The starting design was a 67-residue helical minibinder that lay with its first helix across its target, a response regulator.

Target sequence: MQKKILVVDDQAGIRLLLTDLFTSKGYHVTTATTGKEALDIINTNPFHLIIVDYRLPIFNGTEILDQLHQNEREIPAFLMSGFEESIREEAAQYSQVKAVLTKPFDVEEMVELVKSVIG

Starting binder: SREISARAFAALYQQYYRAVKSGELPPSEDVGNLSPDEFVRFLADEKNSPDLPPEVRAEIRAYLAAQ

Here is the predicted structure of the unmutated complex.
């Protein structure tokens, strides 16, 4: 069974990088640019992992996680942050958050973390 | 439209990561506003990617020339 990843980031370069990277590793990758788009996609498609940027237009990435928790749809998540953002204490409040990654991130570490969480 | 390989793109980003981690470059938040082509051009600047293998650099040049 092919594992499915949702990438939520308003940065086109990051969406393209992660799509190319994980598709080449055999994952199915879907992207979203906003929290609303992400929630709409999640409502109609199953995912094994969500990689979500903390800073999104309108929603913070944690607001997506809040909505998933309220709907009993918790999916493992990675949060991405900008270099100057200290989100680790907030992220620790979310059991579905399995990793926090600061941009720019180590590509090899990202691949290993994904494998460790969803195979 | 886009023909850069996942290997070349990942190598490019990994070099940028290393440059920021080593302190050779400051991290840039403006990168988030770049189009895909601008993002690849930014990462491919030699100050951001000094150690790319020659074959990867050639692939990036071909991609950028085709845009």
């Amino acid at each position: 069974m092919q594992k499915k990843i949702l990438v939520v980031d308003d940065q086109a370069g990051i969406r393209l990088l992660l799509t190319d990277l994980f598709t080449s590793k055999g994952y199915h990758v879907t992207t979203a640019t906003t929290g609303k788009e992400a929630l709409d996609i999640i409502n109609t498609n199953p995912f094994h992992l969500i990689i979500v940027d903390y800073r999104l237009p309108i929603f913070n990435g944690t607001e997506i996680l809040d909505q998933l928790h309220q709907n009993e749809r918790e999916i493992p998540a990675f949060l991405m942050s900008g270099f100057e953002e200290s989100i680790r204490e907030e992220a620790a409040q979310y059991s579905q958050v399995k990793a926090v990654l600061t941009k720019p991130f180590d590509v090899e570490e990202m691949v290993e973390l994904v494998k460790s969480v969803i195979g | 439209s886009r023909e850069i390989s996942a290997r070349a793109f990942a190598a490019l980003y990994q070099q940028y990561y290393r440059a920021v981690k080593s302190g050779e470059l400051p991290p840039s938040e403006d990168v988030g506003n770049l189009s895909p082509d601008e993002f690849v051009r930014f990462l491919a600047d030699e100050k951001n990617s000094p150690d790319l293998p020659p074959e990867v650099r050639a692939e990036i040049r071909a991609y950028l020339a085709a845009q």

Along that helix, the binder's Phe9 and Tyr13 covered a hydrophobic patch around target Leu17, while Tyr13, Tyr16, Tyr17 and Val20 surrounded target Pro104. Below, residues belong to the binder unless marked as the target's. Every structure and effect on binding here came from computation, not experiment.

## Mutant 1

Predicted affinity with phenylalanine in place of Tyr13, glutamine in place of Tyr17 and proline in place of Val20 fell sharply. No reliable pose emerged. All three original residues had touched target Pro104, and proline may also have distorted the helix.

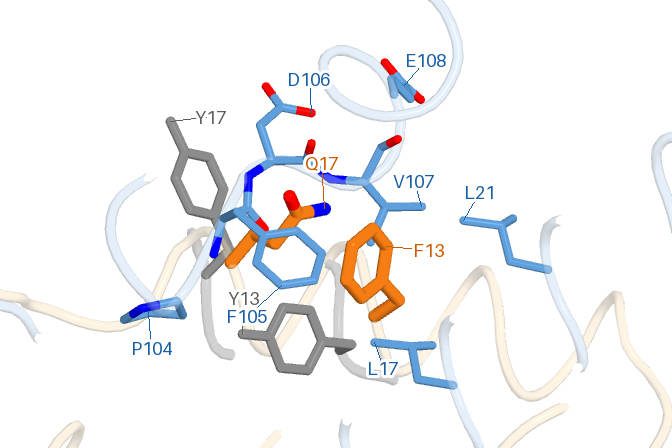
Phe13 and Gln17 overlaid on the parent pose near target Pro104 and Phe105, with old side chains gray, new ones orange and target residues blue. Only one of the repeated predictions is pictured each time, with dashes for its possible hydrogen bonds; a bond that most other predictions lack is treated as absent in the text.

## Mutant 2

Swapped into the parent sequence, leucines in place of Tyr16 and Arg18 and aspartate in place of Glu29 impaired predicted binding. Leu16 still met target Pro104 and Asp29 reached target Phe83, but the binder shifted. Despite new contacts elsewhere, Phe9 lost target Leu16 and Tyr13 lost target Val107, perhaps a poor trade.

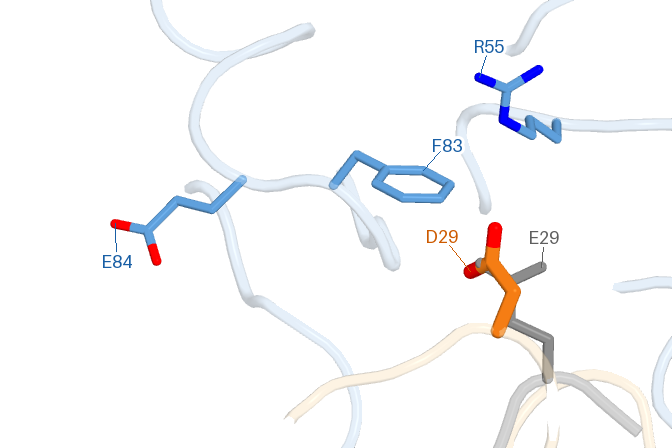
Aspartate in place of Glu29, near target Phe83 and Glu84.

## Mutant 3

Proline in place of Ala10, lysine in place of Arg18, alanine in place of Val20 and glutamine in place of Phe39 were expected to weaken binding greatly. The binder could not be placed reliably. Proline, lacking a backbone NH, plausibly broke the helix facing target Leu17.

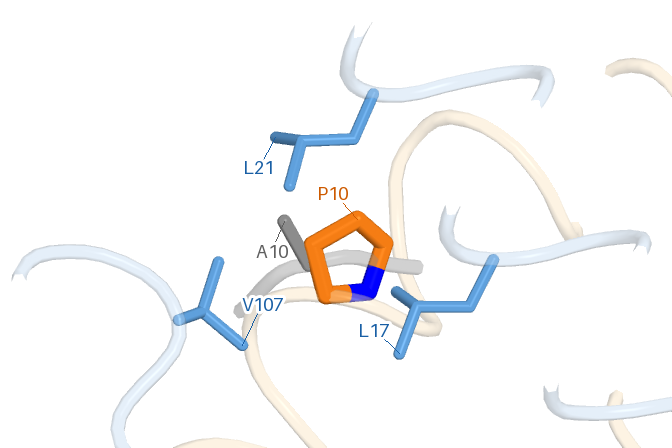
Proline in place of Ala10, near target Leu17, Leu21 and Val107.

## Mutant 4

My read on phenylalanine in place of Tyr13, isoleucine in place of Tyr17 and glutamate in place of Pro27: a large predicted loss in affinity. The pose was uncertain. Both tyrosines had lain against target Phe105 and Pro27 against target Phe83, so either patch could have suffered.

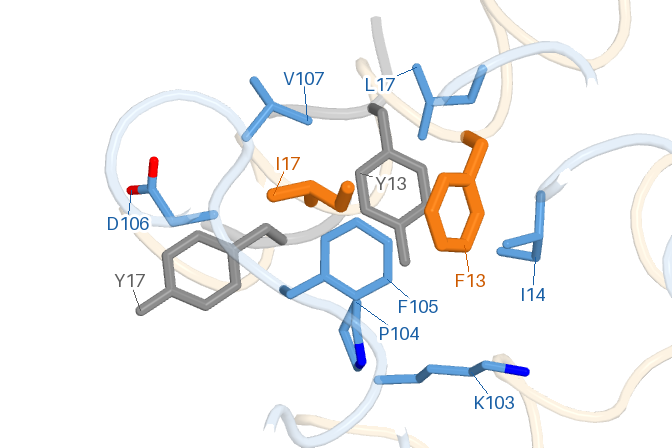
The Phe13 and Ile17 mutations, near target Pro104 and Phe105.

## Mutant 5

With alanine in place of Phe9, tryptophan in place of Tyr17, isoleucine in place of Glu29 and aspartate in place of Phe39, predicted affinity plunged. No dependable complex resulted. Removing the rings that covered target Gly13, Leu16 and Leu17 probably cost hydrophobic burial.

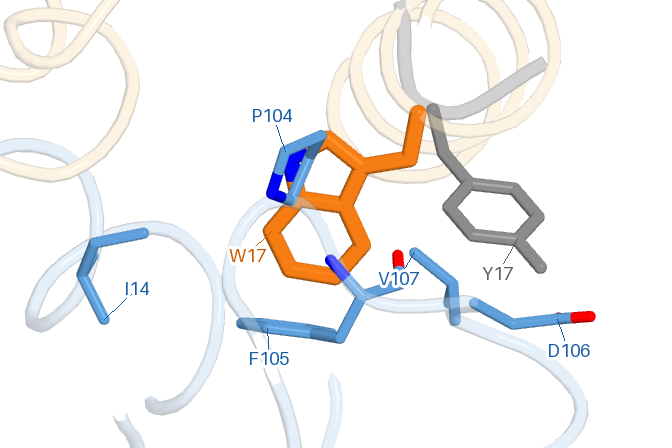
Tryptophan in place of Tyr17, overlaid on the parent pose near target Pro104.

## Mutant 6

Alanine in place of Ile4, leucine in place of Gln14 and isoleucine in place of Val20 severely impaired modelled binding, leaving the pose unresolved. Gln14 had hydrogen-bonded to target Asp106 and the target Val107 backbone. Leucine's side chain can do neither, which may have contributed.

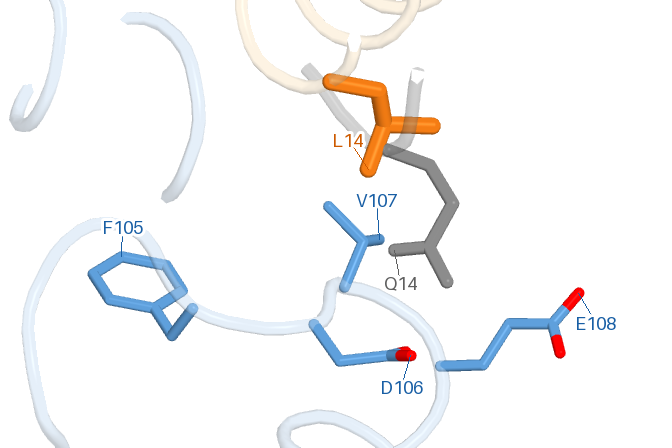
Leucine in place of Gln14, near target Asp106 and Val107.

## Mutant 7

Valine in place of Ile4, methionine in place of Arg18, lysine in place of Glu29 and glutamine in place of Leu34 were expected to weaken binding. Lys29 turned a like-charge pairing with target Glu84 into a salt bridge, and the other positions had only marginal contacts, so the loss went unexplained.

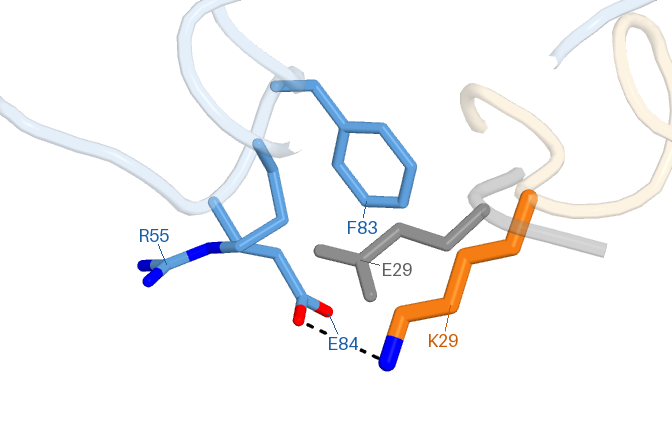
Lysine in place of Glu29, near target Phe83 and Glu84.

## Mutant 8

My read on tryptophan in place of Phe9, methionine in place of Tyr13, tyrosine in place of Pro27 and glutamine in place of Glu29: much lower predicted affinity. Without a trustworthy pose, I could only suspect that reshaping both aromatics over target Leu17 spoiled the fit.

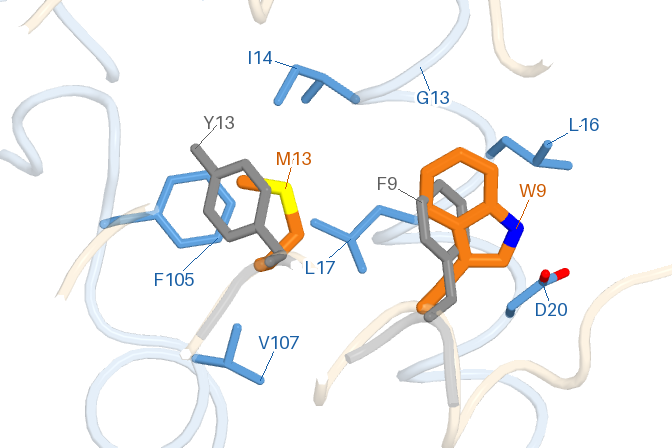
The Met13 and Trp9 mutations, overlaid on the parent pose near target Leu16 and Leu17.

## Mutant 9

Computed affinity with arginines in place of Ala6 and Gly32 and isoleucines in place of Ala10 and Tyr13 dropped steeply. The binder found no clear seat. Tyr13 had spanned target Ile14, Leu17 and Phe105, a reach that isoleucine probably could not match.

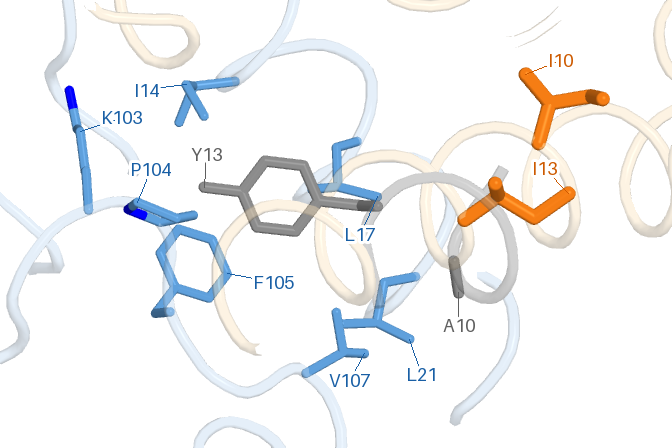
The Ile10 and Ile13 mutations, overlaid on the parent pose near target Leu17 and Phe105.

## Mutant 10

Swapped into the parent sequence, valine in place of Ala10, asparagine in place of Glu29, aspartate in place of Asn33 and arginine in place of Ala62 boosted predicted binding. Where alanine had only grazed the surface, Val10 nestled against target Asp20, Leu21 and Val107. Asn29 removed the negative charge near target Glu84, rested on target Phe83 and hydrogen-bonded to its backbone, while its own backbone bonded to target Gln11.

Asp33 merely brushed target Gln11, Arg62 made no lasting contact, and Tyr13 lost target Ile14 and Val107. Positions 10 and 29 seemed the likeliest contributors, though neither was tested alone. All four mutations were carried forward.

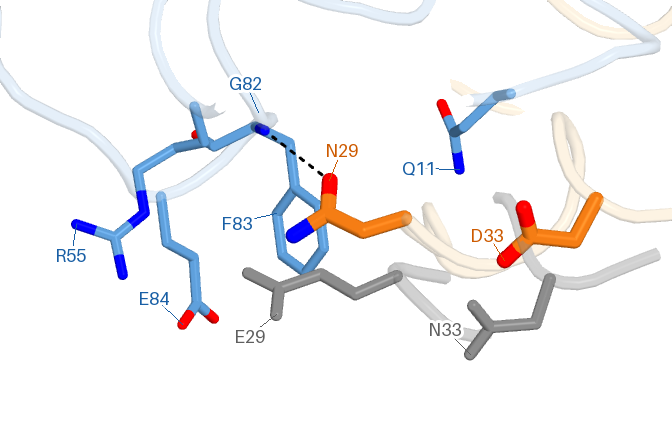
The Asn29 and Asp33 mutations, near target Gln11, Phe83 and Glu84.

## Mutant 11

Leucine in place of Ala6, phenylalanine in place of Asn29 and tyrosine in place of Gly32 were expected to weaken binding greatly. Leu6 still touched target Asp20, but Phe29 lost all of asparagine's contacts. Gly32's backbone had been hydrogen-bonding to target Gly13; Tyr32 instead leaned on target Gln11 and Ile14, perhaps holding the backbones apart.

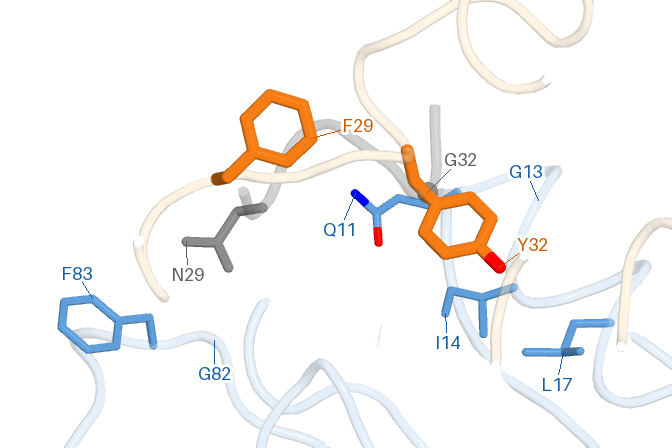
The Tyr32 and Phe29 mutations, near target Gln11, Gly13 and Phe83.

## Mutant 12

My read on glutamate in place of Arg18, phenylalanine in place of Ala19 and glycine in place of Ala44: a predicted gain in affinity. The contacts did not explain it. None of the new residues consistently touched the target, and Gln14 lost its hydrogen bond to target Asp106. This became the parent sequence.

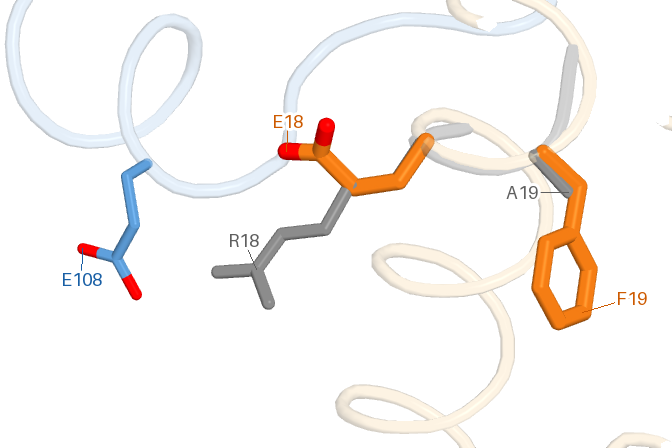
The Glu18 and Phe19 mutations, with target Glu108.

## Mutant 13

Predicted affinity with asparagine in place of Ala6, glutamine in place of Tyr13 and arginine in place of Leu34 fell heavily, and the pose was doubtful. Polar glutamine was probably a poor substitute for a ring against target Leu17, Pro104 and Phe105.

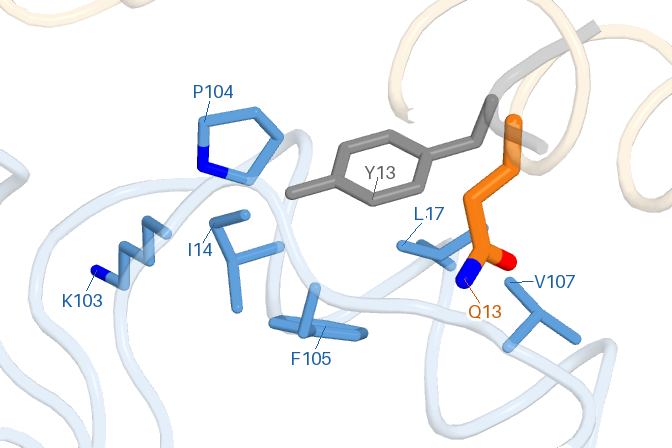
Glutamine in place of Tyr13, overlaid on the parent pose near target Leu17 and Phe105.

## Mutant 14

Asparagine in place of Asp30, tryptophan in place of Gly32 and serine in place of Leu34 badly impaired modelled binding. Trp32 exchanged glycine's backbone hydrogen bonds to target Gly13 and Ile14 for packing, again suggesting too much bulk. Val10 also lost target Asp20, although Tyr13 gained a bond to the target Phe105 backbone.

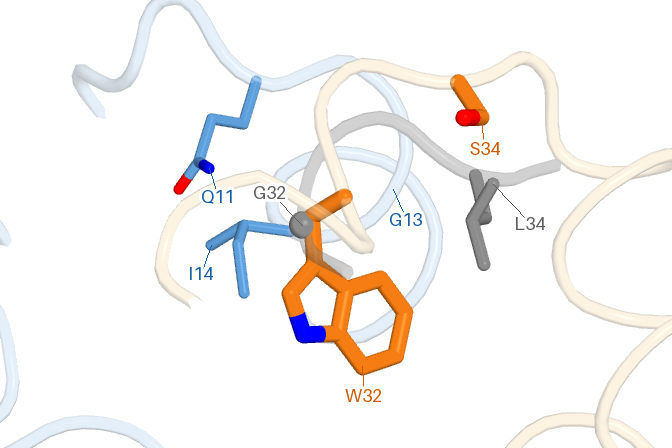
The Trp32 and Ser34 mutations, near target Gln11, Gly13 and Ile14.

## Mutant 15

Alanine in place of Arg2, valine in place of Tyr16 and lysine in place of Tyr17 were expected to weaken binding drastically. No convincing pose remained. Removing the salt bridge to target Asp20 and two rings around target Pro104 plausibly loosened both ends of the helix.

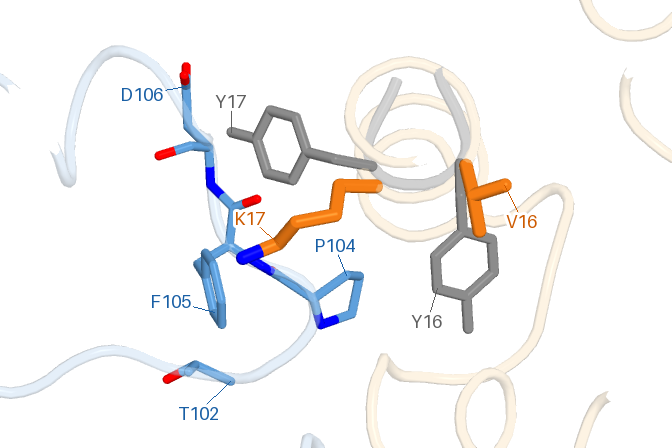
The Lys17 and Val16 mutations, overlaid on the parent pose near target Pro104.

## Mutant 16

My read on glutamates in place of Gln14 and Asp30, leucine in place of Asn29 and threonine in place of Gly32: a steep predicted loss in affinity. Placement was unreliable. Gln14, Asn29 and Gly32 had all hydrogen-bonded to the target's backbone, so several anchors may have failed together.

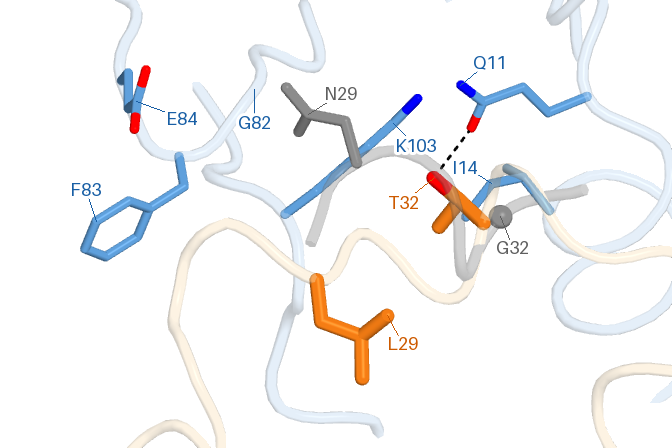
The Thr32 and Leu29 mutations, near target Gln11, Ile14 and Phe83.

## Mutant 17

With histidine in place of Gln14, alanine in place of Val20, lysine in place of Gly32 and phenylalanine in place of Leu34, computed affinity went far down. The pose was unsettled. Lysine may have crowded target Ile14, while alanine offered target Pro104 less surface.

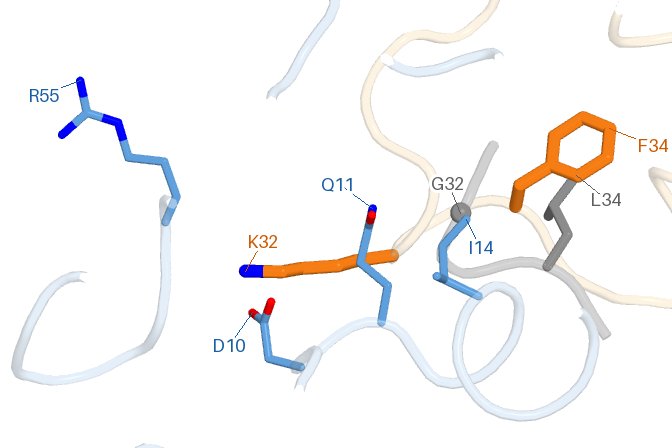
The Lys32 and Phe34 mutations, overlaid on the parent pose near target Gln11 and Ile14.

## Mutant 18

Swapped into the parent sequence, leucine in place of Ala6, histidine in place of Gln14, phenylalanine in place of Tyr17 and isoleucine in place of Leu34 strongly impaired predicted binding. No credible pose showed why, though histidine may have missed glutamine's hydrogen bond to target Val107.

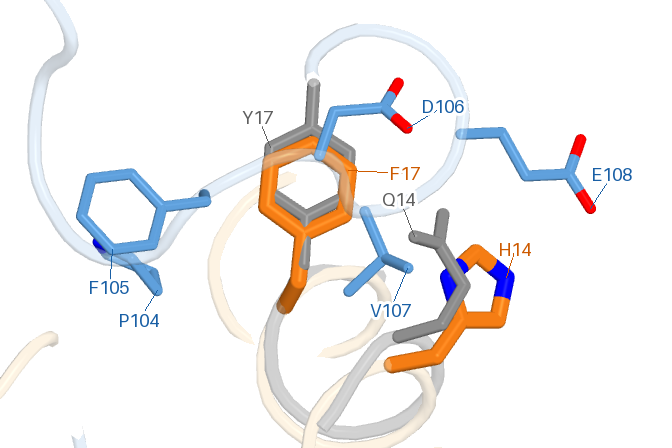
The Phe17 and His14 mutations, near target Pro104, Asp106 and Val107.

The best design overall was mutant 12, predicted to bind far better than the start. It carried Val10, Glu18, Phe19, Asn29, Asp33, Gly44 and Arg62.

Final binder: SREISARAFVALYQQYYEFVKSGELPPSNDVGDLSPDEFVRFLGDEKNSPDLPPEVRAEIRRYLAAQ

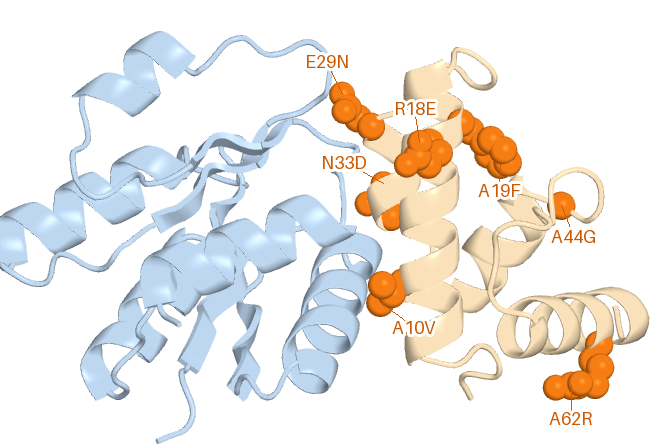
The final complex, with the target pale blue, the binder pale orange and side chains that differ from the start as orange spheres.

For this target, the predictions favored an aromatic helix face: Phe9 over target Leu16 and Leu17, and Tyr13, Tyr16 and Tyr17, joined by Val20, around target Pro104. Compact hydrophobic residues filled out the interface, with Val10 on target Leu21, Pro27 on target Phe83 and Pro36 on target Leu16. The favored polar anchors were a positive Arg2 against target Asp20 and neutral amides at 14 and 29 to bond with the target's backbone. Glycine at 32 let the binder's own backbone reach target Gly13 and Ile14.

Because mutations always came in groups, the lessons for single positions are inferences. Still, the predictions argued against proline in the first helix, any side chain at 32, hydrophobic replacements for Asn29, and substitutes for Tyr13, Gln14 or Tyr17, even conservative ones.